The target is a PadR family transcriptional regulator.

Target sequence: MVPGQSQALANLRRGVVEHCILASLRSGERYGFDIARDLEGTLLASAGTLYPLLSRLRKTGLVASSWQESTEGPPRRYYRLTDDGEAALQAFESAWVPFRDAVDAALSDHPTPIDHSTVDHQEEPS

Starting binder: QGFNPIVYAVMYAIDRLPPDAEEAHRQIRDLRRRLDELYGDNPEAQRAYEEALRMLDAVADDLD

The predicted pose of the binder on its target:
Amino acid sequence: MVPGQSQALANLRRGVVEHCILASLRSGERYGFDIARDLEGTLLASAGTLYPLLSRLRKTGLVASSWQESTEGPPRRYYRLTDDGEAALQAFESAWVPFRDAVDAALSDHPTPIDHSTVDHQEEPS
Amino acid sequence: QGFNPIVYAVMYAIDRLPPDAEEAHRQIRDLRRRLDELYGDNPEAQRAYEEALRMLDAVADDLD
């Protein structure tokens, strides 16, 4: 594995996953376990990546935690979206769609070189 | 759901850490010691053990 490539990909994924965590909290407070379960799979590789992300989101004020009293055990820690977190998520949503579209367009414009059946598209002289 | 039992147990404990930072730090230190005693020398558990430690590191760093 090329170290510089792996770190760059990790940084890109982290920013996307952080905003997916914020989105998961839009509908209400959640335990950390519930957040991990909702994101399990392609977006969250392991629980070991969730808690560092939650810590960063709390330190930057985008997520807050609270404790819910329980009649049957110790209090449980919930996470919730803050007003700053909602604002950050809205900014991300506004930036994400044009970014995604630009990437998809670039990838579509340079397809795999082998075509089985081609209609020659004459480029417009301009 | 699909989590390793060690990781699951640590997630369970993290969700129940007390609000008091001093007590929470003490409980995290106790958890680290117990994990090391149980799994530190178990090569089949190393990946999950190291993941659990990263989770505890992150939570400990988040306490003030």
């Amino acid at each position: 594995m090329v170290p510089g490539q792996s770190q760059a990909l990790a940084n890109l994924r982290r920013g996307v996953v952080e905003h997916c965590i914020l989105a998961s909290l839009r509908s209400g407070e959640r335990y950390g376990f519930d957040i991990a379960r909702d994101l399990e799979g392609t977006l969250l590789a392991s629980a070991g990546t969730l808690y560092p992300l939650l810590s960063r989101l709390r330190k930057t004020g985008l997520v807050a935690s609270s404790w819910q009293e329980s009649t049957e055990g110790p209090p449980r820690r919930y996470y919730r979206l803050t007003d700053d977190g909602e604002a950050a998520l809205q900014a991300f949503e506004s930036a994400w769609v044009p970014f995604r579209d630009a990437v998809d367009a670039a990838l579509s414009d340079h397809p795999t070189p082998i075509d089985h059946s081609t209609v020659d598209h004459q480029e417009e002289p301009s | 759901q699909g989590f390793n039992p060690i990781v699951y147990a640590v997630m369970y404990a993290i969700d129940r850490l007390p609000p008091d930072a001093e007590e929470a730090h003490r409980q995290i230190r106790d958890l680290r010691r117990r994990l090391d005693e149980l799994y530190g020398d178990n090569p089949e558990a190393q990946r999950a053990y190291e993941e659990a430690l990263r989770m505890l590191d992150a939570v400990a760093d988040d306490l003030d």

All structures and all gains or losses in binding described here were predicted by computation, and none was checked by experiment.

The first mutant combined P18->Y and D61->E in the binder and ranked about level with its parent. Like the loop proline, Y18 only grazed target W67, and it also brushed P74. In helix 3, E61 lost the salt bridge and backbone hydrogen bond that D61 had made with target K59, suggesting these were dispensable unless the tyrosine compensated. Neither swap was kept.

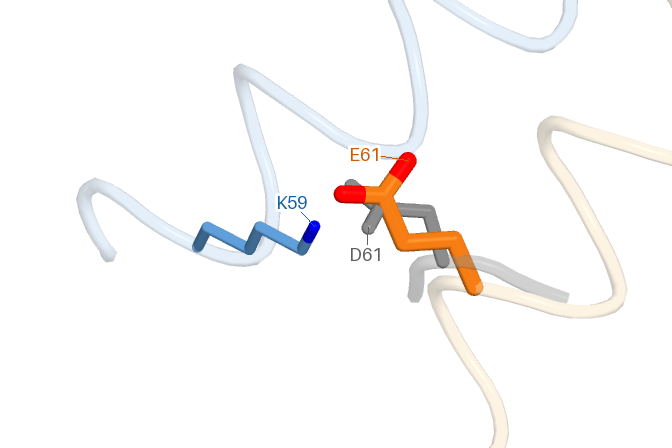
D61->E beside target K59, with the old side chain gray, the new one orange and the target blue. The close-ups each come from a single predicted structure, whose polar contacts are dashed; the text counts only contacts that most of the models share.

Y12->A, in helix 1, left predicted affinity essentially unchanged. Neither residue held a steady contact with the target, so the ring probably contributed little. The parent stayed.

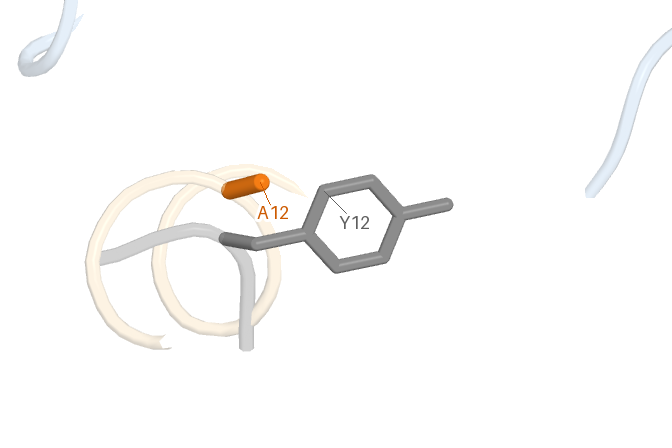
Y12->A, with no target residue near enough to draw.

F3->Y with L17->F came out ahead in the prediction and became the parent. In the opening loop, F3 had rested against target F33, A36 and A47. Y3 left F33, added E40 and S46, and hydrogen-bonded to the A36 backbone. F17, in the loop after helix 1, kept the leucine's backbone hydrogen bond to target W67. The new contacts were at position 3, but either swap could have supplied the gain.

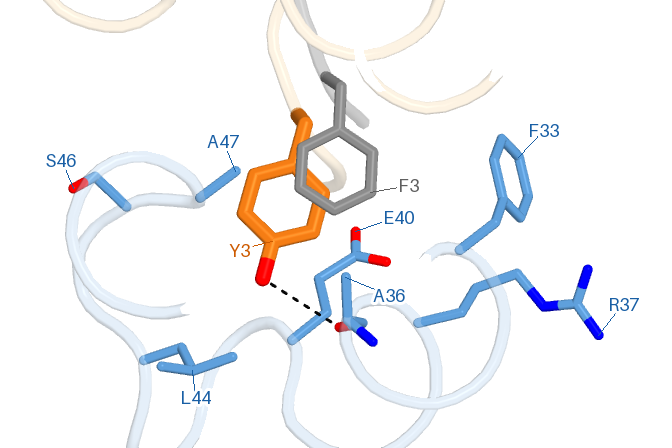
F3->Y among target F33, A36, E40, S46 and A47.

The helix 3 pair V59->F and D62->N was strongly disfavored by the calculation, which found no reliable bound arrangement. V59 had touched target Y51, and D62 had formed salt bridges with target R58 and R77. Asparagine lacks the charge for those bridges, and phenylalanine may have been too bulky. Both were dropped.

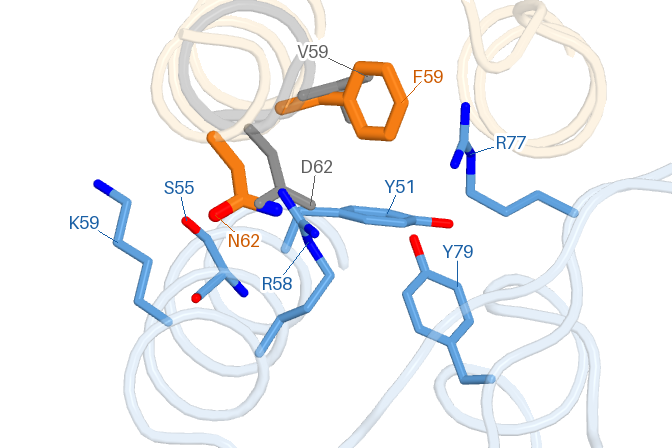
V59->F and D62->N near target Y51, S55, R58 and R77.

With P19->L, predicted affinity was much lower, and the parent stood. Leucine kept the proline's contact with target W67 and even reached P75, so the contacts did not explain the loss. Proline restricts its backbone and may have held this loop in a useful shape.

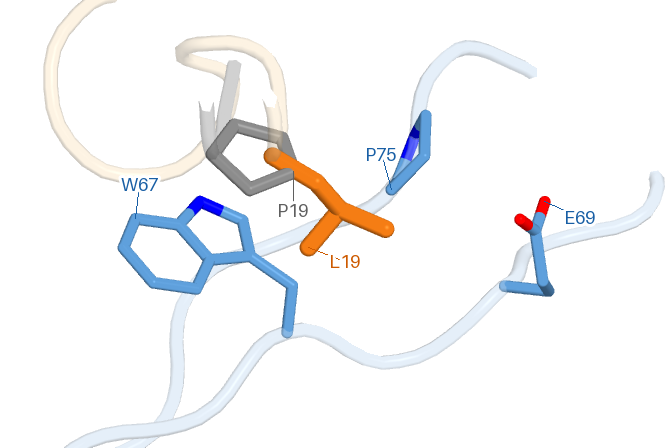
P19->L near target W67, E69 and P75.

Y8->L ranked better and was carried forward. Both helix 1 residues lay against target F33, while binder Y3 lost its contact with target S46. Leucine may have fitted the phenylalanine ring more comfortably, and it generally suits helices well, but no new contact accounted for the gain.

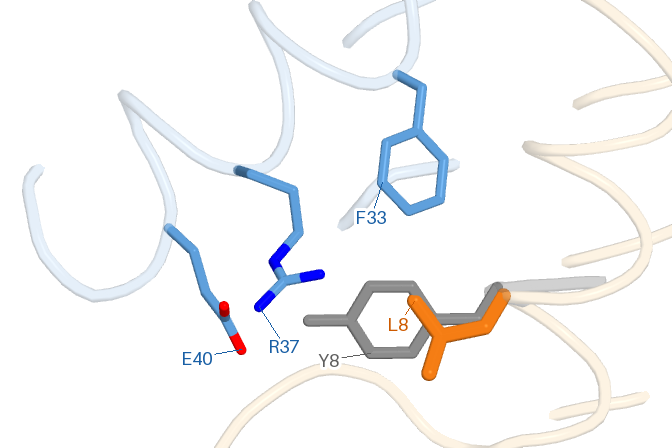
Y8->L beside target F33, R37 and E40.

G2->Y was inferior by the score and was discarded. The loop glycine's backbone hydrogen bond to target E40 gave way to a tyrosine contact with A45. Binder E51 and M55 gained contacts with target S46 and G48, respectively, but binder Y3 lost its hold on target A36 and A47. The added ring seemed to have unseated its neighbor.

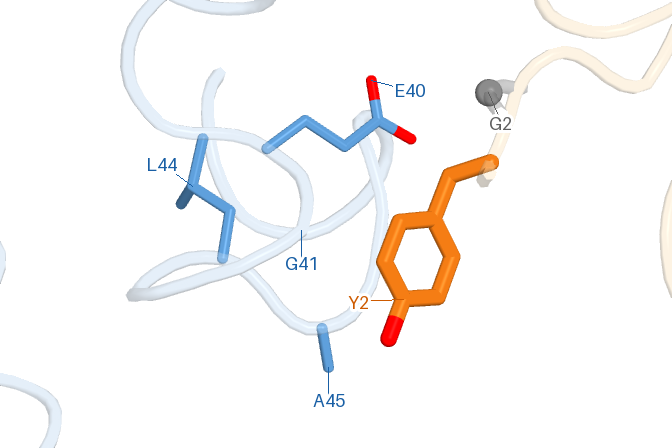
G2->Y near target E40 and A45, with the old binder laid onto the new pose.

F17->I together with E51->R fell far behind in the prediction, yielding no trustworthy complex, and neither was retained. Binder E51, in helix 3, had hydrogen-bonded to the backbone of target A47 and G48. A carboxylate can accept bonds from backbone NH groups, whereas arginine's side chain is a donor. That was a plausible cause, though the isoleucine might also have disturbed the loop's bond to target W67.

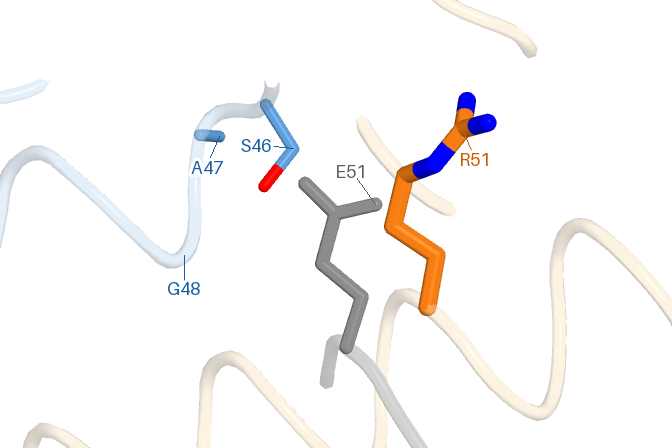
E51->R beside target S46, A47 and G48.

M11->W plus P19->I ranked far worse, again without a dependable binding mode, so the parent remained. M11, in helix 1, had nestled among target F33, A47 and Y51, where a rigid tryptophan might not fit as flexible methionine did. The proline against target W67 was lost too, leaving the cause unresolved.

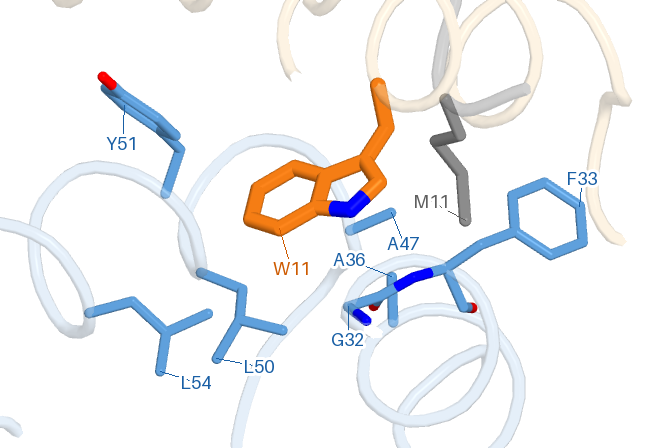
M11->W among target F33, A36, A47 and Y51.

P19->I alone was also heavily disfavored by the calculation and rejected. Isoleucine still met target W67, but the distant binder D62 lost its salt bridge to target R77. As with leucine, a hydrophobic contact was not enough, supporting a structural role for proline. This swap could account for the preceding loss by itself, so M11->W could not be judged.

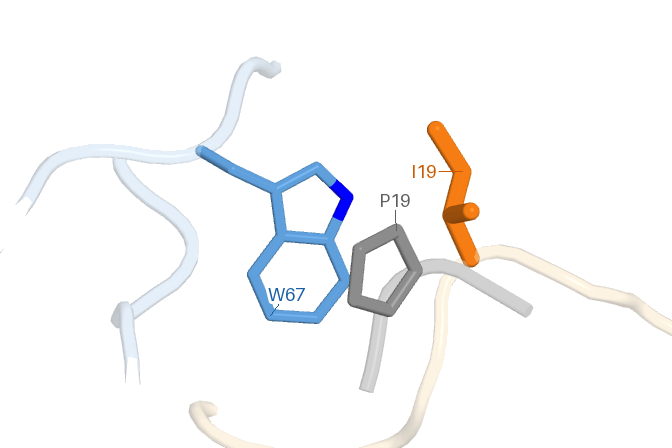
P19->I against target W67.

For F17->H, predicted affinity was far lower, and the binder could not be placed with confidence. The known contact of F17 was a backbone hydrogen bond to target W67, which histidine could also make in principle. Perhaps a more hydrophobic side chain was needed to organize the loop. Phenylalanine stayed.

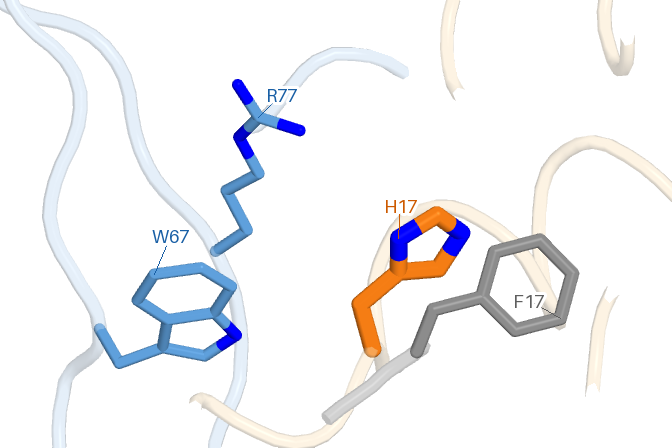
F17->H near target W67 and R77.

Y3->I proved superior by the score and gave a new parent. Isoleucine kept contact with target E40 and A47 but gave up the tyrosine's hydrogen bonds to A36 and E40. Elsewhere, binder D15, E51 and M55 gained contacts with target F33, S46 and G48, respectively, while binder G2, D15 and E51 lost hydrogen bonds involving backbone atoms. The smaller side chain may have let the helices settle better, outweighing those bonds.

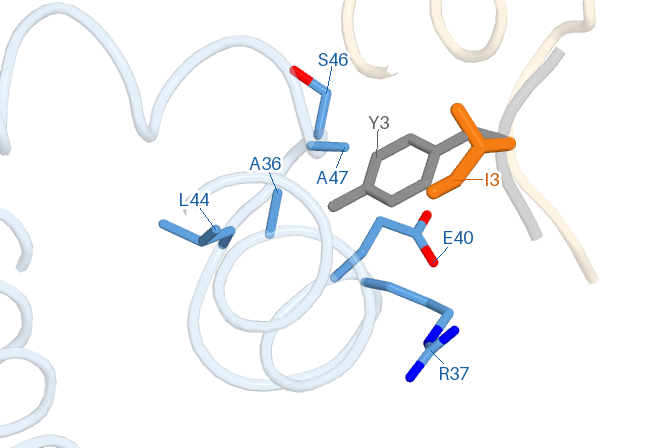
Y3->I among target A36, R37, E40 and A47.

P18->G with D62->E came out far behind in the prediction and was set aside. G18 grazed target W67 as proline had. E62 kept the salt bridges to target R58 and R77 but lost the backbone hydrogen bond and close fit with R58. Binder D15 also slipped off target F33, and binder V59 off target Y51. The longer acid may have displaced the binder, or glycine may have loosened the loop.

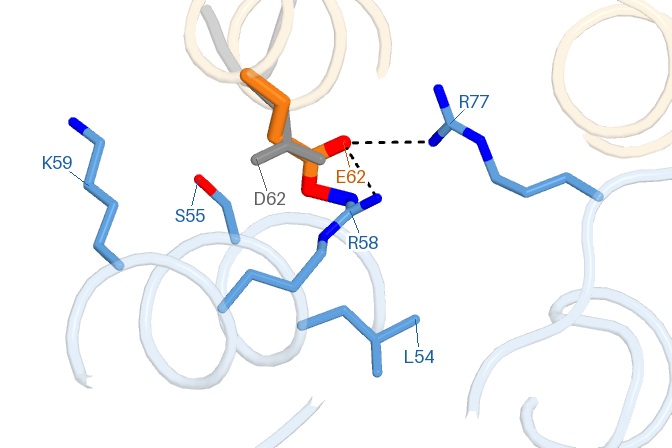
D62->E near target S55, R58 and R77.

The calculation favored Y12->N with R16->Y, and both helix 1 swaps entered the parent. N12 settled against target F33, which Y12 had only brushed. Binder R16 had put a positive charge beside target R76, whereas Y16 lay against R76 and P74 without that repulsion. Removing it was a likely benefit, though neither swap was tested alone. The gain came despite binder D61 losing its salt bridge to target K59.

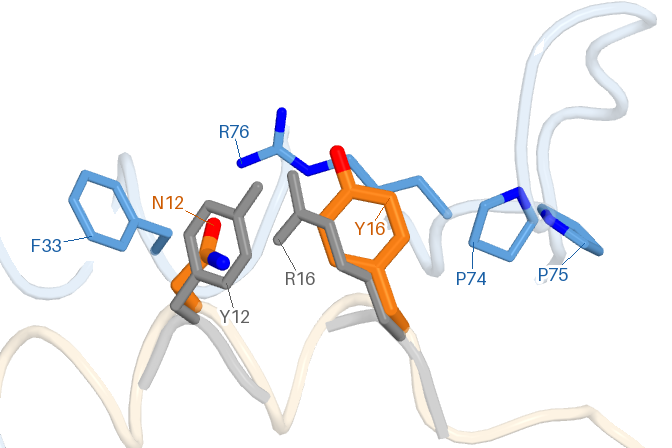
Y12->N and R16->Y near target F33, P74 and R76.

N12->I and D15->G together were far inferior by the score, gave no credible docked structure, and were not kept. From helix 1, D15 had formed a salt bridge with target R76 and hydrogen bonds to the backbones of F33 and R77. Glycine removes the carboxylate and tends to weaken helices, making it the likelier culprit, although I12 might also have fitted poorly against target F33.

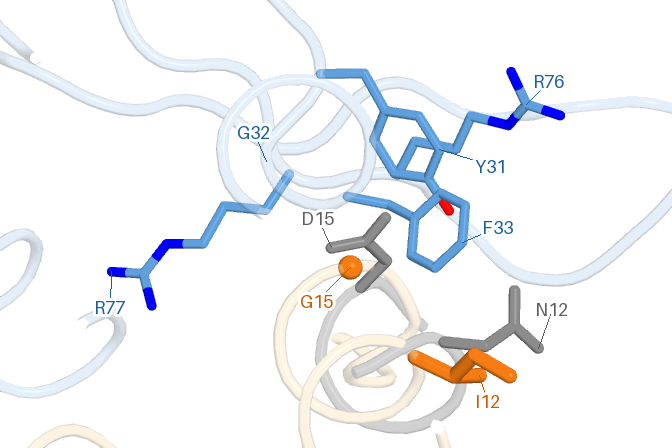
N12->I and D15->G near target F33, R76 and R77.

M55->L with D62->F, both in helix 3, ranked much worse, leaving the parent in place. L55 preserved the methionine's contacts with target G48 and Y51 and added A47. F62 still touched target S55 but lost the aspartate's hydrogen bonds and its salt bridges to R58 and R77. Binder E51 also left target G48, and the backbone bond of binder F17 moved from target W67 to R77. Losing the charge probably mattered most, though the swaps were not separated.

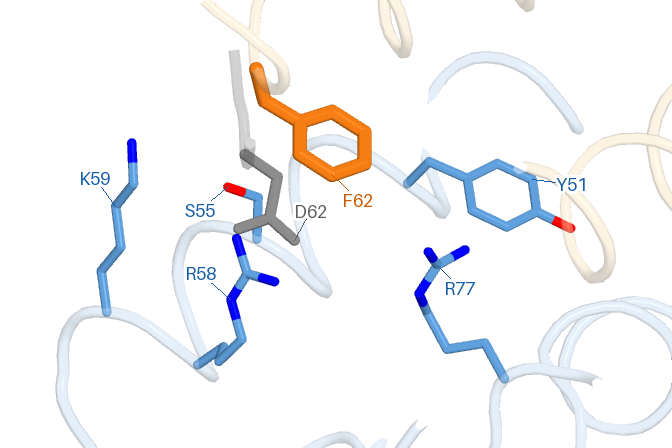
D62->F near target S55, R58 and R77.

The best design overall was the parent formed by Y12->N and R16->Y. It differed from the start by F3->I, Y8->L, Y12->N, R16->Y and L17->F, ranked far better, and had a confidently predicted interface.

Final binder: QGINPIVLAVMNAIDYFPPDAEEAHRQIRDLRRRLDELYGDNPEAQRAYEEALRMLDAVADDLD

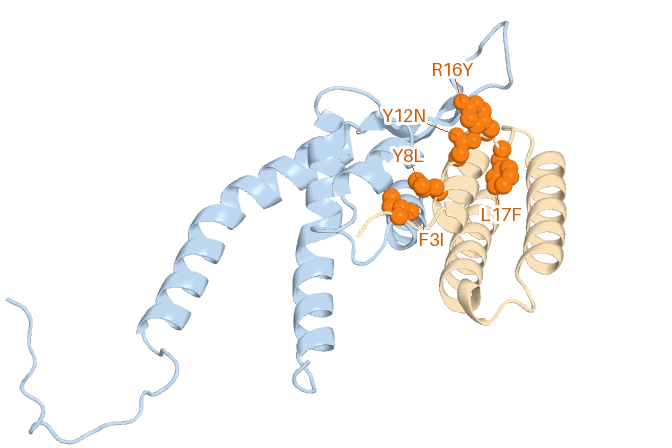
The final complex, with the target pale blue, the binder pale orange and the side chains changed from the start as orange spheres.

The predictions favored a binder that covered target F33, A47 and Y51 with moderately sized hydrophobic side chains. Isoleucine at binder position 3 and leucine at 8 each outranked tyrosine, while M11, I14, M55, A58 and V59 lined target Y51. Around this patch, the favored designs kept binder D15 against target R76, binder D62 against target R58 and R77, and binder E51 at target S46 and G48. Every mutant altering one of these acids fared much worse, though each carried a second swap. Binder D61's salt bridge appeared less important.

Near target R76, the calculation preferred an uncharged tyrosine to arginine at binder position 16, in combination with N12. Beside target W67, it favored keeping binder F17 and P19. The clearest things to avoid, on these predictions, were tyrosine at position 2, histidine at 17, and leucine or isoleucine at 19, even where the replacement still touched the target.